# Notebook: an antibody Fv against a Tsi6 family immunity protein

The target is a Tsi6 family immunity protein from Gammaproteobacteria.

Target sequence: MKALITQALVELERFPLPWQAMVRKQLEYCFAVVLAEASPEKLEQLNIGLIAVREIDEEDPLHSLLIGIQYKLQRKFLLYAAKVRLNIR

Parent Fv, VH (HC) then VL (LC), each numbered sequentially from 1: VH: EVQLVESGGGLVQPGGSLRLSCAASGFTYPIYKDHWVRQAPGKGLEWVASIHSYFRYKSYADSVKGRFTISADTSKNTAYLQMNSLRAEDTAVYYCARRVHTFSDDEVVTPRKYYWGQGTLVTVSS VL: DIQMTQSPSSLSASVGDRVTITCRASQSVDSRFAWYQQKPGKAPKLLIYSTSNLASGVPSRFSGSRSGTDFTLTISSLQPEDFATYYCQQRVKSQYTFGQGTKVEIK

Here is the predicted structure of the unmutated complex.
Amino acid sequence: MKALITQALVELERFPLPWQAMVRKQLEYCFAVVLAEASPEKLEQLNIGLIAVREIDEEDPLHSLLIGIQYKLQRKFLLYAAKVRLNIR
Amino acid sequence: EVQLVESGGGLVQPGGSLRLSCAASGFTYPIYKDHWVRQAPGKGLEWVASIHSYFRYKSYADSVKGRFTISADTSKNTAYLQMNSLRAEDTAVYYCARRVHTFSDDEVVTPRKYYWGQGTLVTVSS
Amino acid sequence: DIQMTQSPSSLSASVGDRVTITCRASQSVDSRFAWYQQKPGKAPKLLIYSTSNLASGVPSRFSGSRSGTDFTLTISSLQPEDFATYYCQQRVKSQYTFGQGTKVEIK
């Protein structure tokens, strides 16, 4: 996961548009979650995948990376959120 | 790998309705985009509609907006095109196409990212 | 909204010829532009995406380029298997508009 986020941050430099800053901020949050330096509670608010669908050609490597990062992290931490909600320890 | 099979084509009168199905079989990818593309006999390709499996984002060509509705049932791995208020100019072979989105771990095992069906014929004739 | 105008509508060429097909977009599509090949009775095949990138398994004799809103597909040395119809496609704003096609026929 760290490698995918790092690659996405590198690929993102090709897109000097207003939405680039929004995607960068979300990727930095994702990186902090992976490093256990931030809470995963805001992962459900990620929209980097939707930005990719609207703004990036589907054949561009960054398109699949943004969707993949959002999908994998939201899925990985979905079970964590469910366990916390149900008080399963 | 993935195989797409269209069905539901046939002969229909102007103003009628048809529902096309695109059934996918083989390996299941969690994230993909489905397209409907049509080709009138002896004519070029025309993109009709698209749906994203994960974000449910839909888009339509201007020629079909308000008349056609794209949908998907991910539990059946099937996409649909509901065609209402059909016109003679809607006569075509309708293809479905699927663009799968693979991630770094999955791309090694996925030799192809685009899949096409064989098409289903829709004839709109009075 | 975005119209794609291909030229020529058809052309005749011999094996070994350099073939050039052009497509004009009615407004900017940046790099979100593709080329497809279709043979009779077959589904279309993606040749080029993002203006100039070859799809997997596409021979290096195919190339794509752009000048403003004018896009070019070039086949450097036409082969017998390249006789087909070619379509441009724009991919801006989740639209996937094709050009009308260019039929490449044997001379």

Everything reported below, structures and outcomes alike, is computed by modelling the complex and judging its interface; nothing has been measured.

## The acidic loop, approached from both chains

The first mutant is HC Y54R/HC R99Y/LC Y96N. In the parent, HC Y54 (CDR-H2) lies against target Y71. HC R99 (CDR-H3) forms a salt bridge with target E59 and hydrogen-bonds to the backbone of E58, while LC Y96 (CDR-L3) hydrogen-bonds to E58. Summary for HC Y54R/HC R99Y/LC Y96N: a predicted setback, so the parent stays. R54 keeps Y71 and adds a hydrogen bond to Q74, but Y99 has no charge to pair with E59, and N96 loses its hold on the target. Losing polar and charged contacts to the acidic loop probably outweighs the gain at Q74.

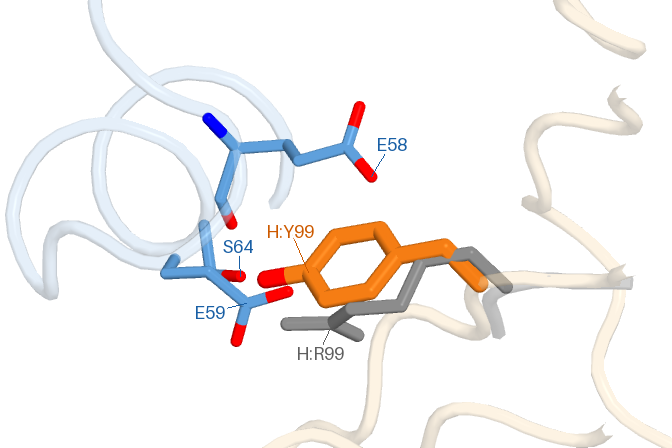
Close-up of HC R99Y with target residues E58, E59 and S64 (old side chain gray, new one orange, target blue). These views use one predicted model apiece and draw its polar contacts as dashes; some don't hold up in repeat predictions, and the text doesn't count them.

Next comes LC R32K/LC S50P/LC R91N. LC R32 (CDR-L1) hydrogen-bonds to the backbone of target E55 and packs against D57; LC S50 (CDR-L2) sits at the edge of D57; LC R91 (CDR-L3) forms a salt bridge with D57. Scored the triple mutant; predicted verdict: strongly detrimental. The parent is kept. The model does not place the three new side chains reliably, so their contacts cannot be read. One plausible factor is that N91 is neutral and cannot replace the arginine's charge beside D57.

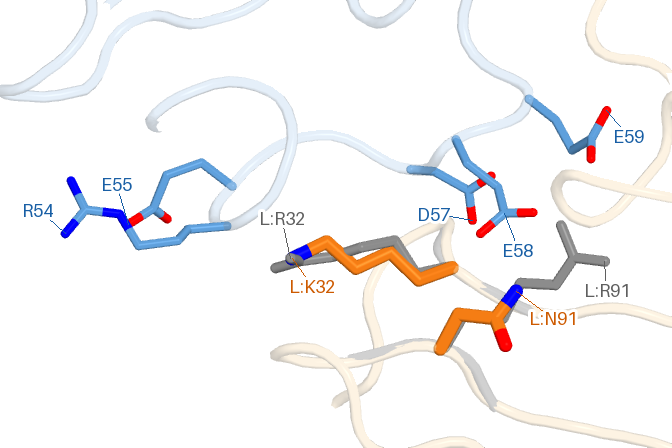
Close-up of LC R32K and LC R91N, with the mutant laid onto the earlier design's pose and target residues R54, E55, D57, E58 and E59 drawn.

The same parent then takes HC R99P/HC D105N/LC R91K. HC R99 pairs with target E59, HC D105 (CDR-H3) forms a salt bridge with target K72, and LC R91 pairs with D57. It is this triple mutant whose binding is assessed here, and that binding is predicted to be weaker than the parent's, which carries on. K91 stays charged but now pairs with E59. P99 only grazes E58, and N105 makes marginal contact with K72 and L4. New polar contacts to E58 and D57 appear elsewhere, yet they seem not to compensate for two lost charge pairs on the heavy chain.

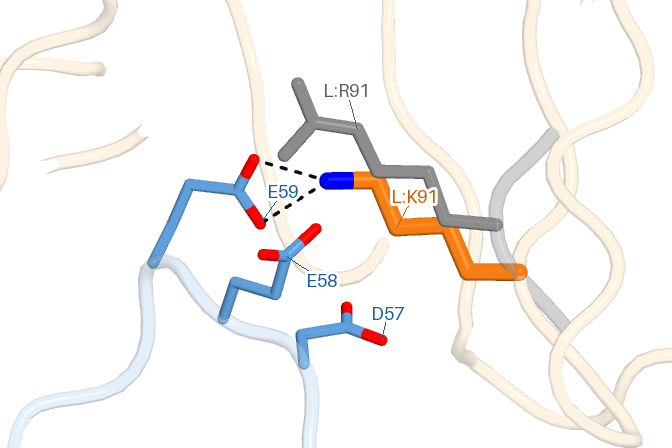
Close-up of LC R91K with target residues D57, E58 and E59.

## Around Y71 and E58

HC I31P/HC Y54S/LC R91N follows. HC I31 (CDR-H1) packs against target I67 and Y71, HC Y54 also covers Y71, and LC R91 pairs with D57. Curator note: with these three mutations in place, the binder is predicted to bind the target much worse, and the parent is retained. None of the new side chains is placed reliably. The likely cost is that serine is much smaller than tyrosine beside Y71, while N91 again lacks charge; the shares cannot be separated.

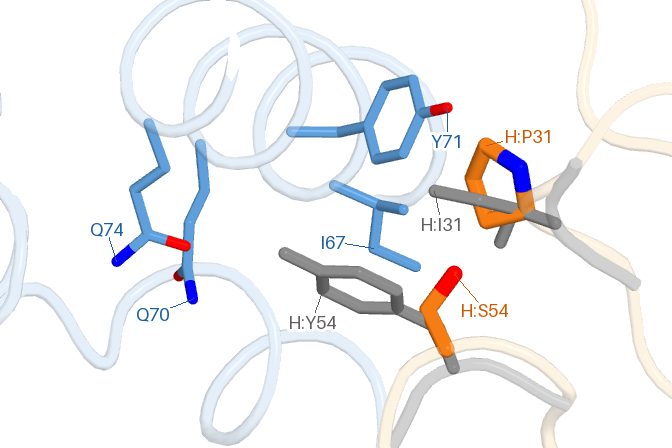
Close-up of HC I31P and HC Y54S with target residues I67, Q70, Y71 and Q74.

Now HC K33Y/HC H101T/LC Y96R. HC K33 (CDR-H1) forms a salt bridge with target E58, HC H101 (CDR-H3) hydrogen-bonds to S64, and LC Y96 hydrogen-bonds to E58. This combination, within the binding region, is predicted to favor binding to the target, and it becomes the new parent. Y33 packs against V53 and E58, T101 packs against S64, and R96 forms a salt bridge with E58. The positive charge facing E58 has in effect moved from HC 33 to LC 96, perhaps freeing HC 33 for an aromatic ring beside V53. No single mutation can be credited.

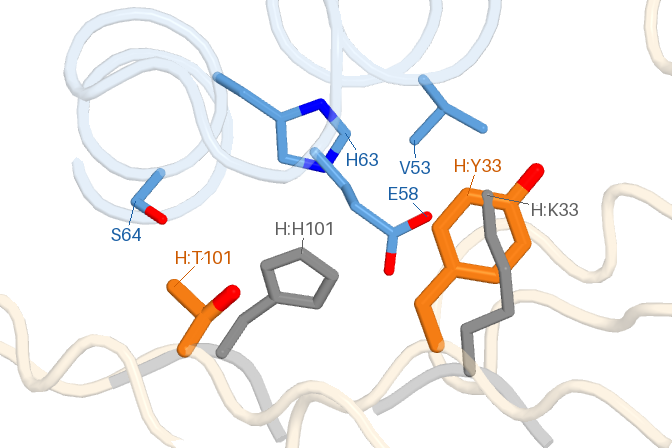
Close-up of HC K33Y and HC H101T with target residues V53, E58, H63 and S64.

## The light chain from E55 to D60

HC T101S/LC R32T is built on that new parent. HC T101 packs against target S64, and LC R32 hydrogen-bonds to the backbone of R54 and E55 while packing against E55 and D57. Due to HC T101S/LC R32T, the interaction is predicted to be undermined, and the parent stands. S101 loses steady contact, and T32 merely skims D57. LC K93 gains a salt bridge with E55, but threonine is shorter and uncharged, which probably explains the arginine's lost contacts.

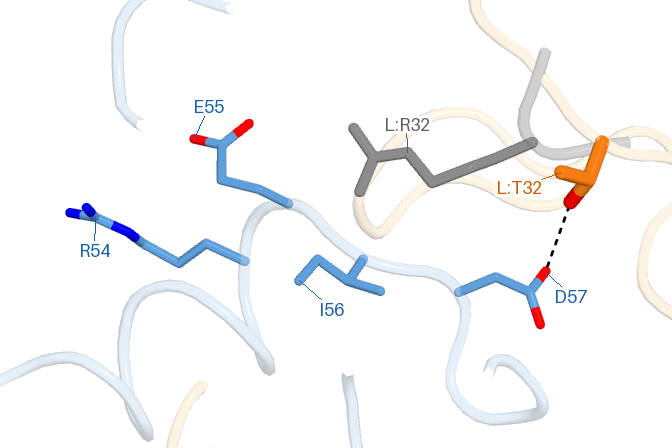
Close-up of LC R32T with target residues R54, E55, I56 and D57.

The next mutant is HC I31S/LC R96Y. HC I31 packs against target I67 and Y71; LC R96 holds E58 by a salt bridge. Summary for HC I31S/LC R96Y: a large predicted setback, with the parent unchanged. S31 has only slight contact with I67, and Y96 returns to a hydrogen bond with E58. Serine is small and polar beside a nonpolar surface, and tyrosine brings no charge to E58; either or both may matter.

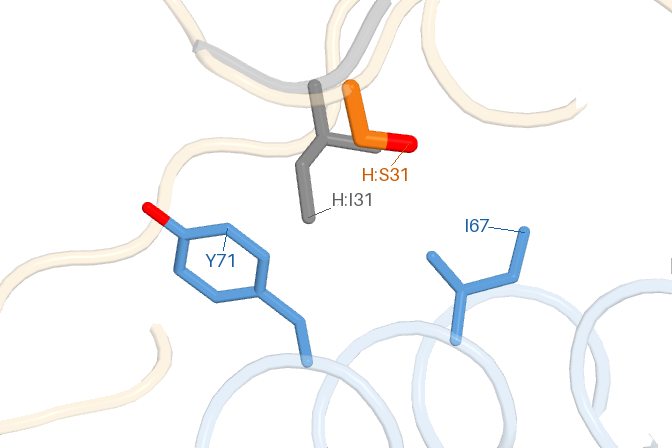
Close-up of HC I31S with target residues I67 and Y71.

LC R32H/LC R91N/LC R96N changes three arginines at once. In the parent, LC R32 reaches the backbone of target R54 and E55, LC R91 pairs with D57, and LC R96 pairs with E58. Scored this mutant; predicted verdict: detrimental. The parent remains. H32 shifts to E59 and D60, N91 hydrogen-bonds to E58, and N96 only brushes E58. HC R99 picks up a salt bridge with E58, but the light chain has given up much of its positive charge against an acidic stretch, a probable reason for the loss.

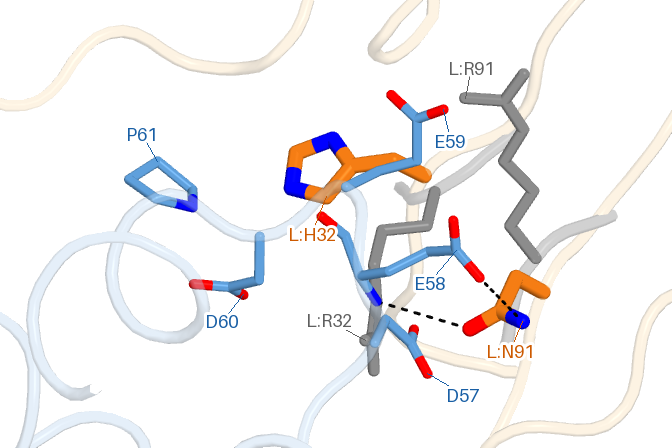
Close-up of LC R32H and LC R91N, with the old binder laid onto the new pose and target residues D57, E58, E59, D60 and P61 drawn.

## CDR-H2 on the helical face

HC F55Y/LC Y49N comes next. HC F55 (CDR-H2) packs against target G49, L50, V53, I67 and Q70; LC Y49, a framework residue, packs against D57 and E59. It is the HC F55Y/LC Y49N mutant whose binding is assessed here, and that binding is predicted to be far weaker than the parent's, which is kept. Y55 touches the same five residues, while N49 keeps only E59. The contacts do not fully explain so large a drop; an added hydroxyl in a largely nonpolar site is one possible cost.

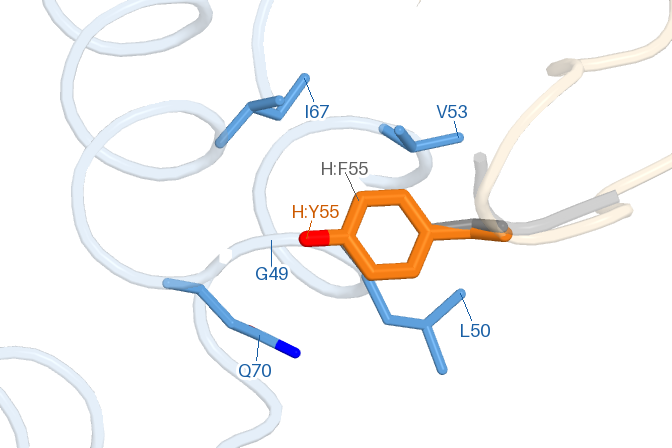
Close-up of HC F55Y, from the mutant with LC Y49N, with target residues G49, L50, V53, I67 and Q70.

HC F55Y returns with a different partner in HC F55Y/LC R96V. HC F55 has the same five neighbors, and LC R96 pairs with target E58. Curator note: with both mutations in place, the binder is predicted to bind the target much worse, and the parent holds. Y55 gains a hydrogen bond to Q70 but loses L50, and V96 has no steady contact. LC R91 now also pairs with E58, yet valine cannot supply the charge lost at 96.

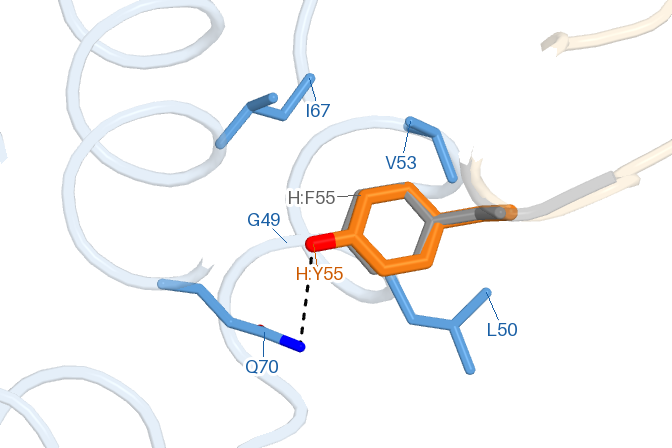
Close-up of HC F55Y, from the mutant with LC R96V, with target residues G49, L50, V53, I67 and Q70.

## CDR-H1, CDR-H3 and their neighbors

HC I31V/HC Y33F alters two CDR-H1 residues. HC I31 packs against target I67 and Y71, and HC Y33 against V53 and E58. The pair, within the binding region, is predicted to favor binding to the target and becomes the new parent. V31 keeps Y71 but not I67, while F33 holds V53 and E58 and adds H63. LC S50 gains hydrogen bonds to D57. Phenylalanine's lack of a hydroxyl may suit the contact with V53, though the two mutations are not separated.

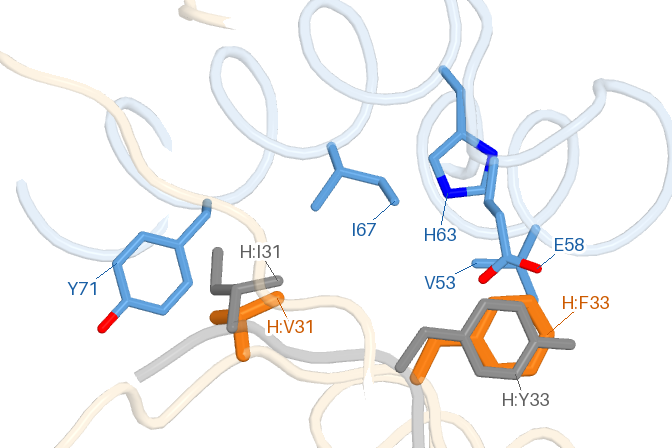
Close-up of HC I31V and HC Y33F with target residues V53, E58, H63, I67 and Y71.

From this parent comes HC F103V/LC R32N. HC F103 (CDR-H3) packs against target G68, Y71 and K72; LC R32 pairs with E55 and hydrogen-bonds to the backbone of R54 and E55. Due to HC F103V/LC R32N, the interaction is predicted to be undermined, and the parent stays. V103 reaches only G68, N32 makes marginal contact with E55 and D57, and LC S50 loses its hydrogen bonds to D57. A smaller side chain and a missing charge both fit the result.

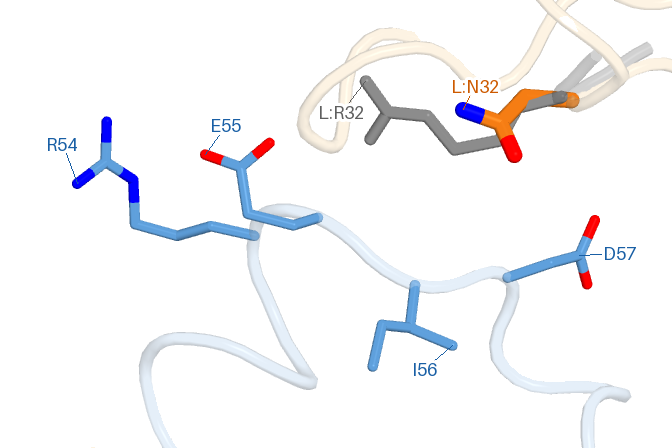
Close-up of LC R32N with target residues R54, E55, I56 and D57.

HC F33Y/HC T101I follows. HC F33 packs against target V53, E58 and H63, and HC T101 against I67. Summary for HC F33Y/HC T101I: a large predicted setback; the parent is unchanged. Y33 keeps only V53, and I101 still packs against I67. The restored hydroxyl may be unwelcome at 33, but the bulkier isoleucine could also contribute.

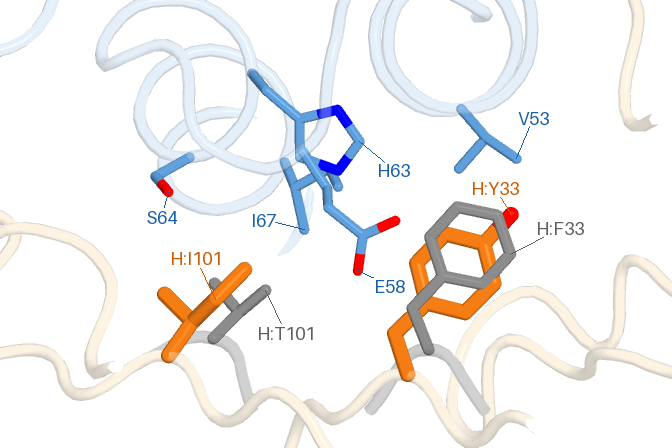
Close-up of HC F33Y and HC T101I with target residues V53, E58, H63, S64 and I67.

HC F33P/HC Y54N/HC R112Y is next. HC F33 has its three neighbors, HC Y54 packs against target Y71, and HC R112 (CDR-H3) hydrogen-bonds to S64 and to the backbone of E58. Scored the triple mutant; predicted verdict: detrimental. The parent remains. P33 touches only E58, N54 barely reaches Y71, and Y112 loses both hydrogen bonds. The loss of two aromatic rings and a positive charge is a likely joint cause.

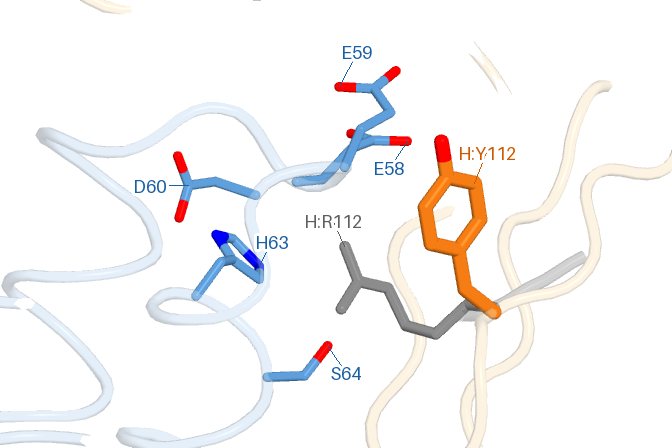
Close-up of HC R112Y with target residues E58, E59, D60, H63 and S64.

HC F33Y/HC Y57F also starts from this parent. HC F33 packs against target V53, E58 and H63; HC Y57 (CDR-H2) packs against L50, V53 and R54. It is the HC F33Y/HC Y57F mutant whose binding is assessed here, and that binding is predicted to be far weaker than the parent's, which is not replaced. Y33 loses H63 and F57 loses L50. These small contact losses do not account for the size of the drop, though the hydroxyl at 33 is again a possible cost.

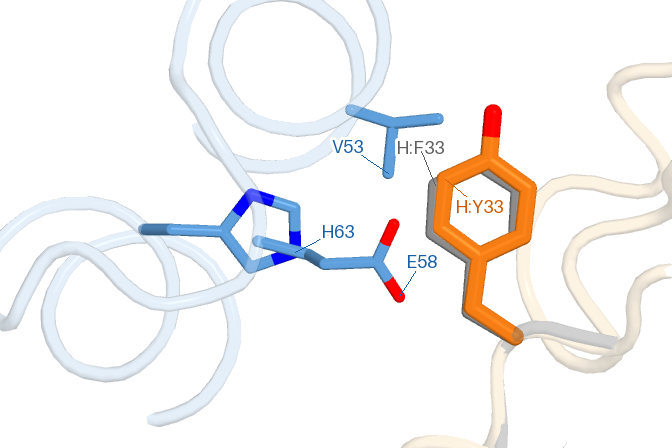
Close-up of HC F33Y with target residues V53, E58 and H63.

The best design overall is therefore the HC I31V/HC Y33F mutant. It differs from the starting Fv by HC I31V, HC K33F, HC H101T and LC Y96R, and is predicted to bind far better, with moderate confidence in its interface.

Final Fv, VH then VL: VH: EVQLVESGGGLVQPGGSLRLSCAASGFTYPVYFDHWVRQAPGKGLEWVASIHSYFRYKSYADSVKGRFTISADTSKNTAYLQMNSLRAEDTAVYYCARRVTTFSDDEVVTPRKYYWGQGTLVTVSS VL: DIQMTQSPSSLSASVGDRVTITCRASQSVDSRFAWYQQKPGKAPKLLIYSTSNLASGVPSRFSGSRSGTDFTLTISSLQPEDFATYYCQQRVKSQRTFGQGTKVEIK

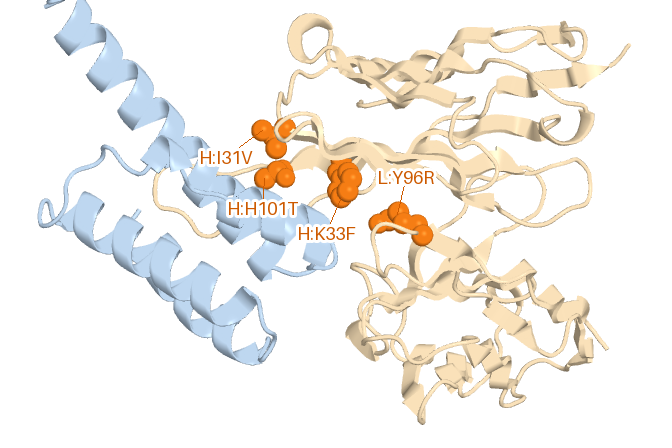
The whole final complex, with the target pale blue, the binder pale orange and the side chains that differ from the start shown as orange spheres.

## What this target wants from a binder

The predictions favor two kinds of surface. Against the target's acidic stretch, E55 to E59, they favor arginine at LC 32, 91 and 96 and at HC 99. Every mutant that replaces one of these arginines is predicted to be worse, even when lysine keeps the charge at LC 32 or 91. HC D105, facing target K72, is the opposite case: an acid appears to suit it.

Against the helical face around V53, I67 and Y71, they favor nonpolar and aromatic side chains: phenylalanine at HC 55, 33 and 103, tyrosine at HC 54, and a small branched residue such as valine at HC 31. Tyrosine at HC 33 belongs to one improved mutant, but phenylalanine belongs to the next, and both returns to tyrosine fare much worse. Threonine looks preferable to serine or isoleucine at HC 101.

What to avoid, on these predictions, is neutral replacements for the arginines, proline or serine at HC 31, and a hydroxyl at HC 55. Because every mutant combines mutations, these remain leanings for each position, not isolated effects.